# Designing a nanobody against a RelE/ParE family toxin

Target, a type II toxin-antitoxin system RelE/ParE family toxin from Pseudonocardiaceae: MGYRVIVHDEVRQIAATLPKAALTSFNEALTVLELTPRNGELLNPAKPDGVWELLFHGGRGRLFYLIIEHAVEVHAVDAQHIG

Starting nanobody binder, numbered sequentially along its chain: DVQLVESGGGSVQAGGSLRLSCAASGKTSGIFAMGWFRQAPGKEREGVAAGFPASGRTYYADSVKGRFTVSLDNAENTVYLQMNSLKPEDTALYYCAAVVLRDGYLDPDDREDYWGQGTQVTVSS

All structures and outcomes here are a model's predictions, untested by experiment.

## The CDR2 and CDR3 loops

What do F52R in CDR2 and P108I in CDR3 do to the starting binder?

Result: Predicted affinity falls sharply, so the starting design remains the parent, the design each variant is built on and compared with. Binder F52 lies against E28, T31 and V32 of a target helix, and P108 against target V7. The variant has no reliable pose, but arginine may be a poor substitute for an aromatic ring on this partly nonpolar surface.

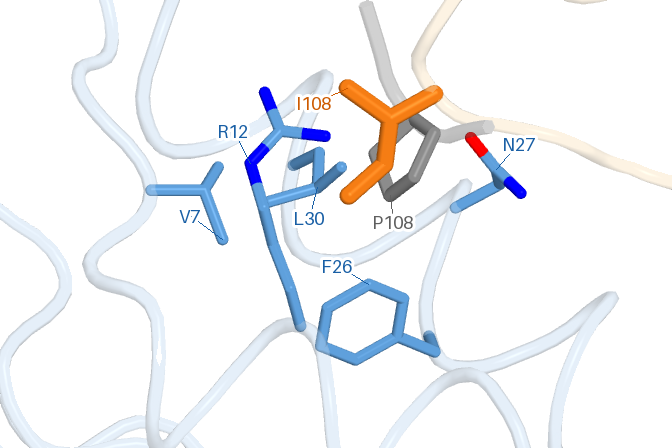
P108I near target V7, R12 and L30, with the old side chain gray, the new one orange and target residues blue. Dashes in these pictures mark polar contacts in a single prediction; only those that persist from model to model count as bonds in the text.

How does the binder respond to G104R and D113K, both in CDR3?

Result: The pair is predicted to strengthen binding greatly, and this variant becomes the parent. Binder G104 had no stable contact, whereas R104 hydrogen-bonds to the backbone of target L18, rests on L23 and makes a backbone hydrogen bond to N27. D113 sat near the like charge of target E34, while K113 forms a salt bridge with it and touches M1. Binder R111 gives up its own bridge to E34, and binder K65 gains a hydrogen bond to target N39. Relieving repulsion plausibly helps, though neither substitution is tested alone.

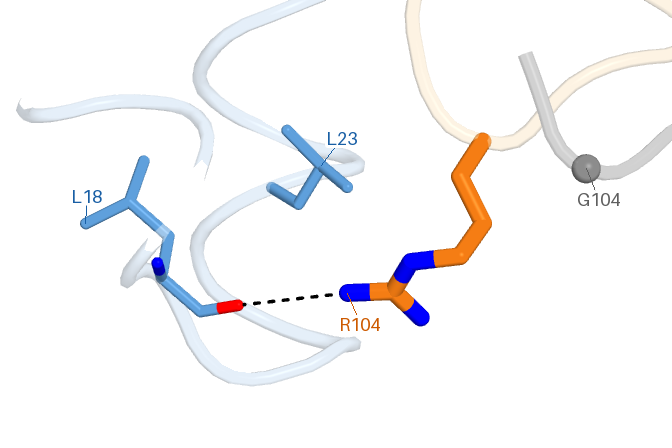
G104R near target L18 and L23, with the old binder laid onto the new pose.

What follows from S55E and Y59E in CDR2, with L101E and D109R in CDR3?

Result: By the model, this variant is far less likely to bind, and it finds no dependable pose. In the parent, S55 hydrogen-bonds to target E28, Y59 covers target V32 and N39, L101 touches target N27, and D109 pairs with target R4. E55 and R109 would each face a like charge, a possible cause.

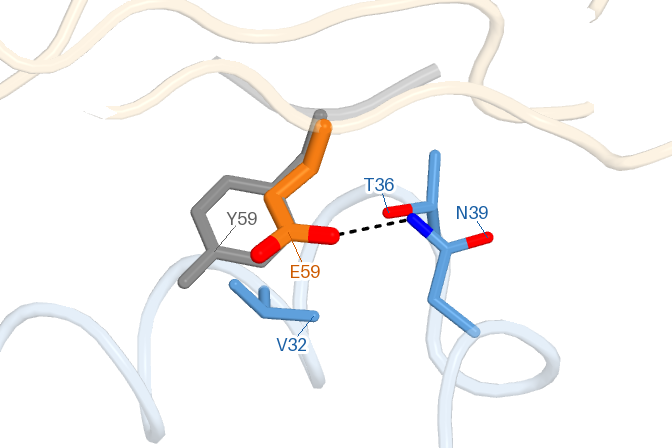
Y59E beside target V32, T36 and N39.

## CDR3 along the target's strand and helix

How does the parent take S55D, R104N, D109P and R111I?

Result: Predicted affinity is much lower. Binder R111 hydrogen-bonds to target N27 and T31, which isoleucine's side chain cannot do. Proline at 109 has no charge to offer target R4, and D55 would bring an acid toward target E28. Without a trustworthy pose, these remain inferences.

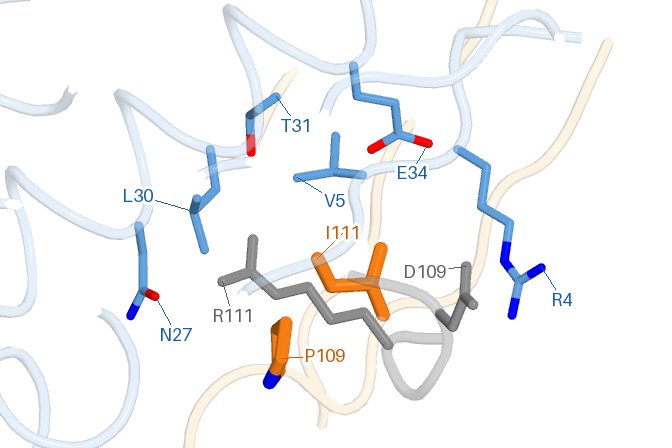
R111I and D109P near target R4, N27, T31 and E34.

What happens with the neighboring CDR3 substitutions P108R and D109N?

Result: They are predicted to impair binding severely. Binder P108 nestles against target V5, L30 and E34, and D109 bridges to R4 on the target strand. Neither replacement holds a stable contact. The site seems to suit a compact nonpolar residue followed by an acid.

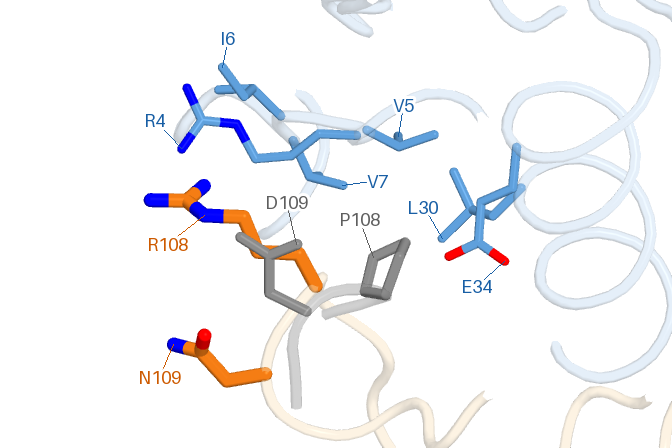
P108R and D109N near target R4, V5, L30 and E34.

What is the effect of R57W in CDR2 with R111N in CDR3?

Result: Predicted affinity drops steeply, and the model cannot place the binder with confidence. Binder R57 only grazes target S25 and E28 in this parent. Asparagine at 111 can still hydrogen-bond but may be too short to reach target N27 and T31. The bulky tryptophan could also contribute.

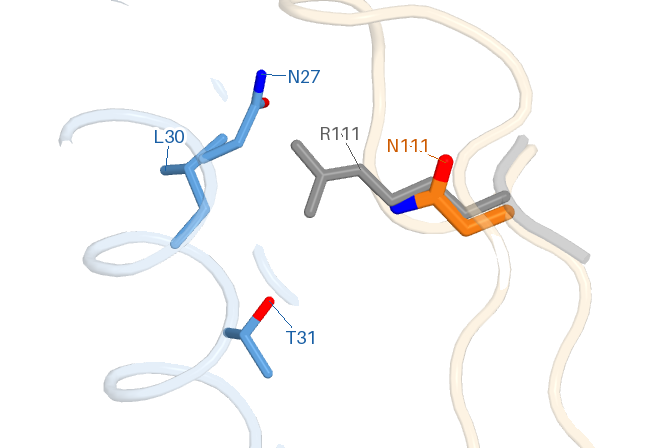
R111N near target N27, L30 and T31.

## Around target N27 and E28

How do F32Y in CDR1, F52L, Y105G and D109P fare together?

Result: The variant is much less likely to bind, by the model, and has no settled pose. Binder F32 and F52 lie along the target helix around E28, while Y105 spreads over target R12, A15, L23, F26 and L30. Glycine removes that broad ring and proline removes the acid facing target R4, so even the modest F32Y cannot be judged separately.

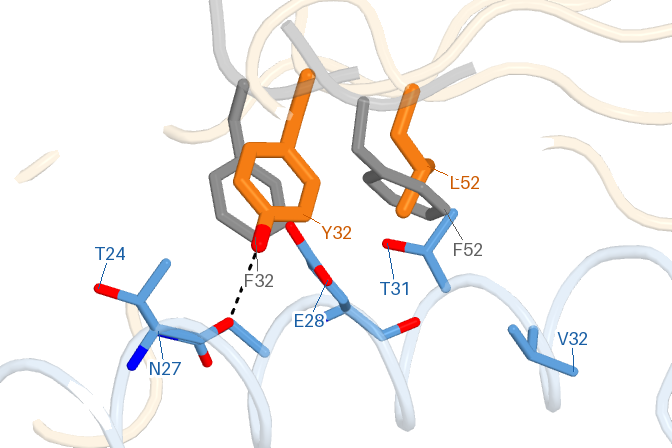
F32Y and F52L near target N27, E28, T31 and V32.

What comes of F32V, S55N, L101V and P108N?

Result: The set is predicted to weaken binding greatly. Valines shorten the binder side chains that meet target N27, and N108 would put a polar amide against target V5 and L30. Poorer packing is plausible, but no reliable pose shows it.

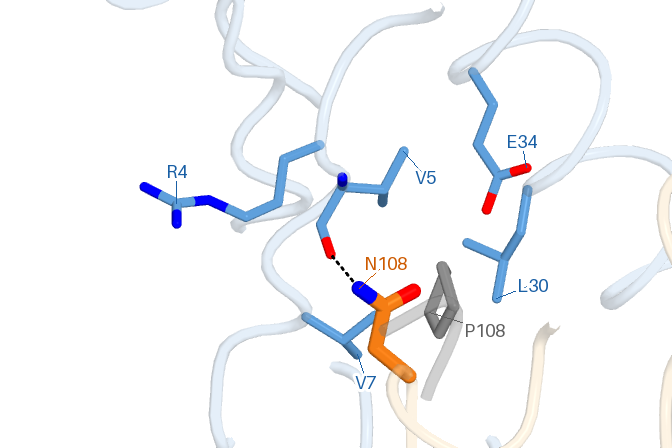
P108N near target V5, V7, L30 and E34.

What about Y59R in CDR2 with R104P in CDR3?

Result: Predicted affinity decreases sharply. Binder R59 still touches target V32 but no longer N39. P104 keeps the contacts with target L23 and N27 but loses the hydrogen bond to L18. Binder K65 also releases target N39, and Y105 leaves target R12 and F26, so the loosening appears to spread beyond the substituted sites.

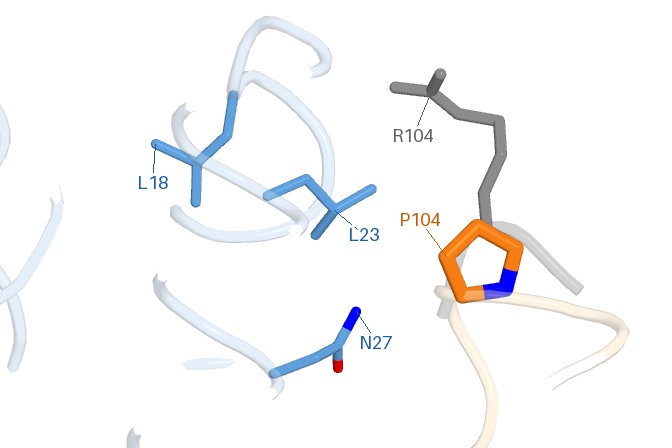
R104P near target L18, L23 and N27.

How does the binder handle F32S, L101M, Y105W and R111T?

Result: A large loss of affinity is predicted, with no dependable pose. S32 lacks the ring that lay on target N27 and E28, and T111 lacks arginine's reach toward target N27 and T31. W105 stays aromatic, but these accompanying changes obscure whether it fits.

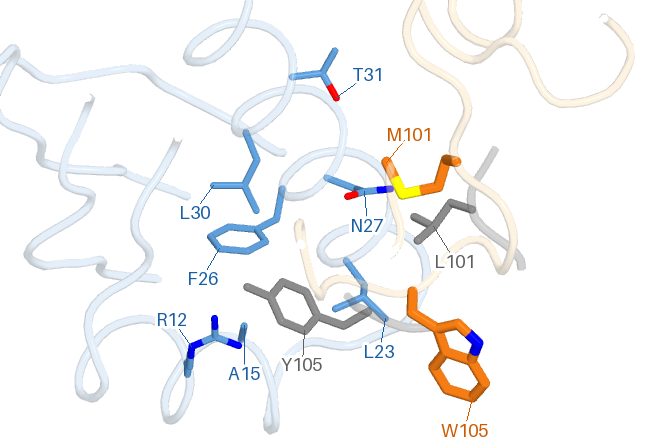
Y105W and L101M near target R12, F26, N27 and L30.

What do V99L, D103G, R104G and K113A, all in CDR3, bring about?

Result: By the model, binding becomes far less likely. The pose moves, and binder L99 now rests on target M1 and T31, while position 103 still has no stable contact. G104 only brushes target N27, and A113 cannot bridge to target E34. Binder Y105 shifts from target R12 and F26 toward N27, T31 and E34, and these new contacts apparently do not compensate.

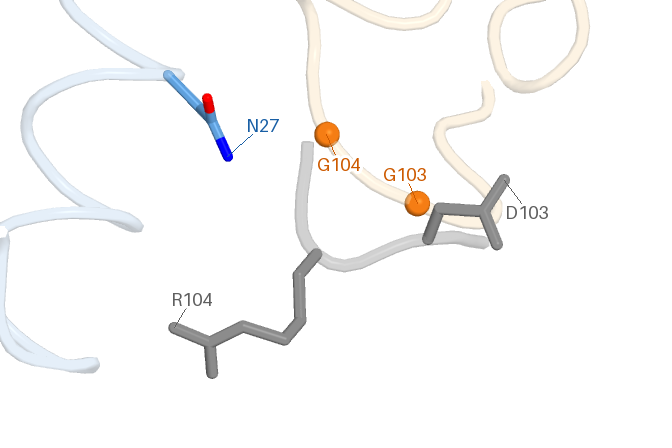
R104G and D103G near target N27, with the old binder laid onto the new pose.

## Binder position 59 and the target's N39 loop

What happens when F32N is paired with Y59L?

Result: Predicted affinity is lower. Binder N32 hydrogen-bonds to the backbone of target T24 and still touches N27, but leaves E28. L59 keeps target V32 and picks up L35 and T36 in place of N39. Binder Y60 and K65 lose their hydrogen bonds to N39 too, suggesting that tyrosine helps hold this edge of the interface together.

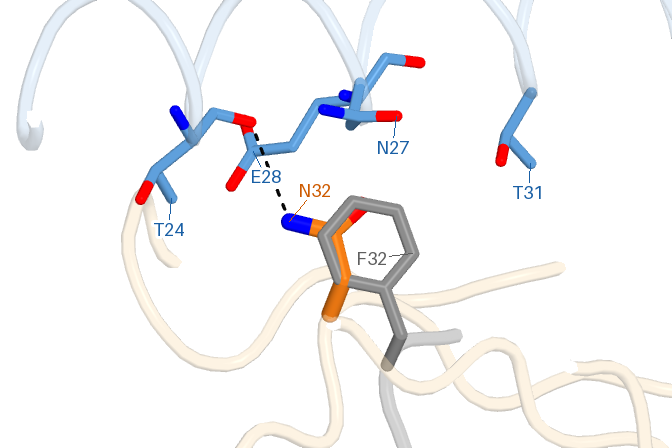
F32N near target T24, N27 and E28.

And Y59L alongside R104L, D107E and K113R?

Result: This combination is predicted to impair binding heavily. Binder L59 again leaves target N39, and L104 touches target L23 and N27 without the bond to L18. E107 and R113 preserve the salt bridges to target R12 and E34, though R113 leaves M1. Binder F52 loses target V32 and Y105 loses target L30, but the contacts do not fully explain so large a drop.

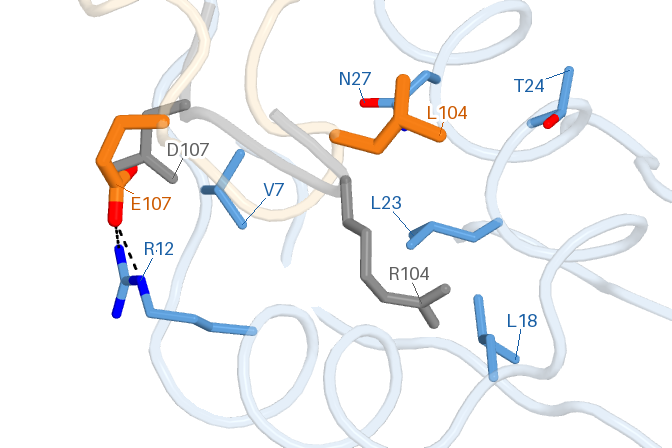
R104L and D107E near target R12, L23 and N27.

What do S55P and Y59N do within CDR2?

Result: Predicted affinity is far lower, and the pose is uncertain. Proline removes the hydroxyl available to target E28 and may distort the loop. Asparagine offers much less surface than tyrosine to target V32 and N39.

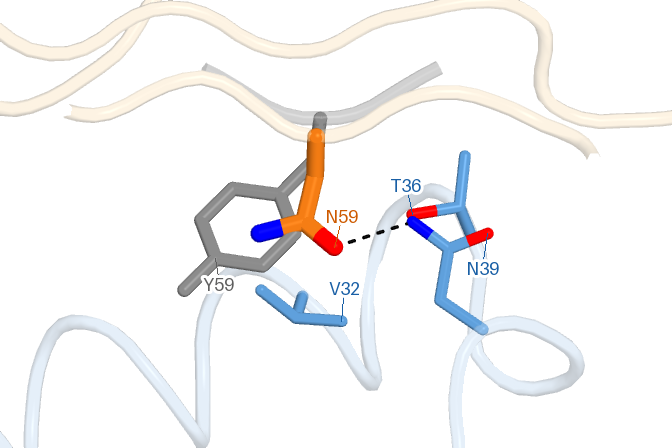
Y59N near target V32, T36 and N39.

How do A50Y, Y59S, D109F and R111Y play out?

Result: They are predicted to weaken binding severely, leaving no reliable pose. Binder A50 just reaches target L35, and tyrosine may overfill that space. The other substitutions remove the ring facing target V32, the acid facing R4 and the arginine facing N27 and T31.

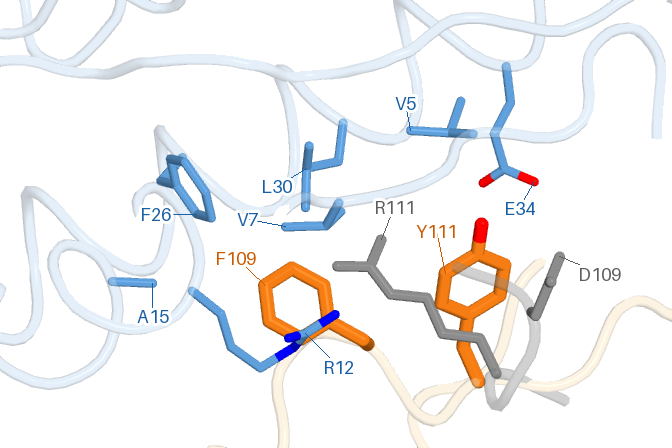
D109F and R111Y near target V7, F26, L30 and E34, with the variant laid onto the earlier design's pose.

## Across the interface, from target R4 to L35

What is the outcome of A50V, S55T, R104T and D109E?

Result: Predicted affinity increases, and this variant becomes the parent. Binder V50 packs against target L35, which alanine only skimmed. T55 keeps the hydrogen bond to target E28 and adds packing, while E109 preserves the bridge to target R4. T104 gives up target L18 and L23 but retains the backbone bond to N27, so arginine is evidently not essential there. A snugger fit may explain the gain, though no single substitution can be credited.

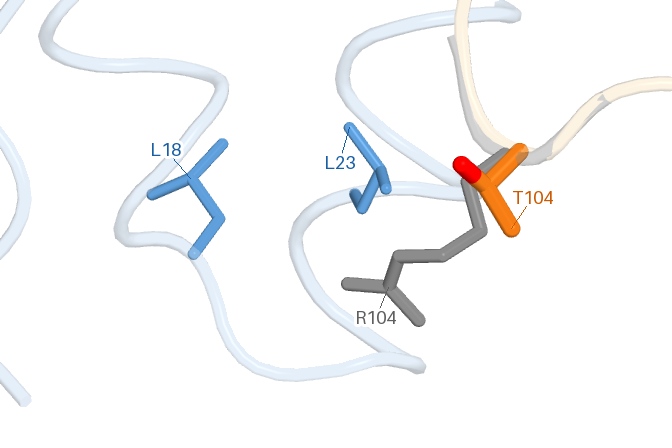
R104T near target L18 and L23.

What follows from F32H, T55W, E109F and K113Q?

Result: The model makes this variant much less likely to bind. In a shifted pose, binder H32 adds hydrogen bonds to target N27 and T31, and W55 keeps target E28 while reaching T24. F109 settles among target V7, R12, A15, F26 and L30, and Q113 bonds to the backbone of target G2 and Y3. The salt bridges from 109 and 113 to target R4 and E34 are gone, which may outweigh these additions.

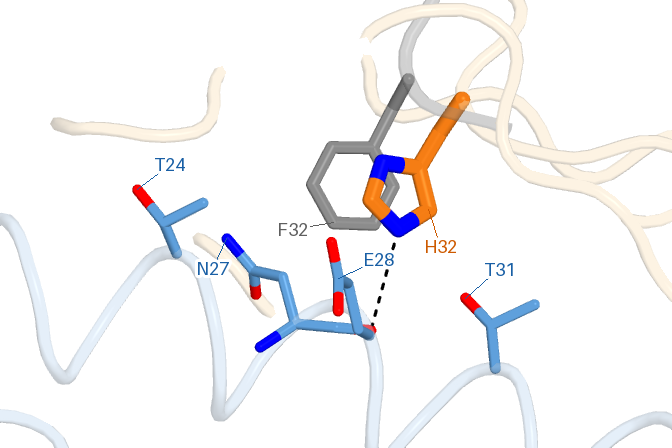
F32H near target N27, E28 and T31.

What do F32R in CDR1 and A97V in CDR3 do?

Result: Predicted affinity decreases greatly. Binder F32 lay on target N27 and E28, and A97 on target M1, but neither replacement keeps a stable contact. The pose moves, and binder L101 and T104 also lose target N27. Arginine forms no lasting pair with nearby E28, so an opposite charge seems insufficient here.

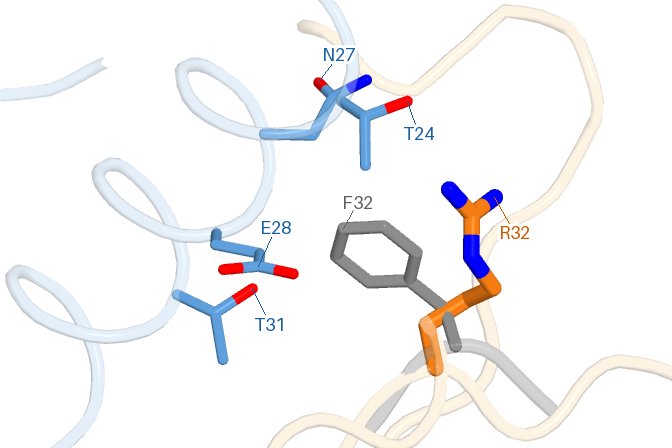
F32R near target T24, N27 and E28.

## What the predictions favor

The best design carries A50V, S55T, G104T, D109E and D113K. Its modelled interface is confident, and its predicted affinity is far higher than the starting binder's.

Final sequence: DVQLVESGGGSVQAGGSLRLSCAASGKTSGIFAMGWFRQAPGKEREGVAVGFPATGRTYYADSVKGRFTVSLDNAENTVYLQMNSLKPEDTALYYCAAVVLRDTYLDPEDREKYWGQGTQVTVSS

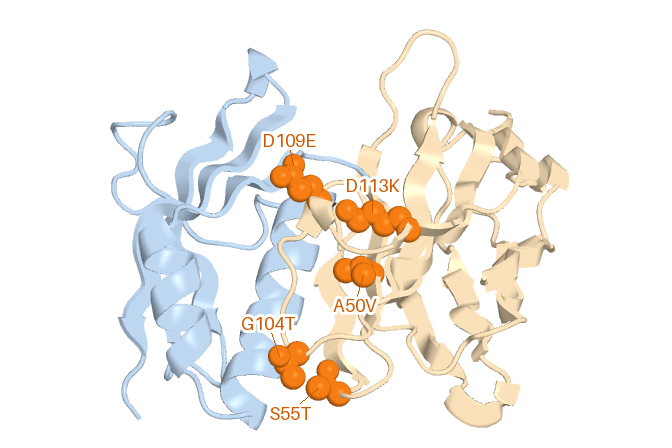
The whole final complex, with the target pale blue, the binder pale orange and side chains that differ from the start as orange spheres.

Every variant combines substitutions, so preferences at single positions are inferences. Along the target helix, the predictions favor phenylalanines at binder 32 and 52, a small hydroxyl side chain at 55 for target E28, and arginine at 111 for target N27 and T31. Binder V50 suits target L35, and Y59, Y60 and K65 hold target N39. Binder Y105 and P108 cover the nonpolar patch around target L30, while 104 accepts arginine or threonine with a backbone bond to target N27.

They also favor matched charges: acids at binder 107 and 109 for target R12 and R4, arginine at 57 for target E28, and lysine at 113 for target E34. Binder F37, A97 and W115 pack against target M1.

The changes to avoid, by these predictions, are placing like charges together, trading salt bridges for extra packing, and replacing binder F32, F52, Y59, Y105, P108 or R111, since every variant that alters one of them has lower predicted affinity.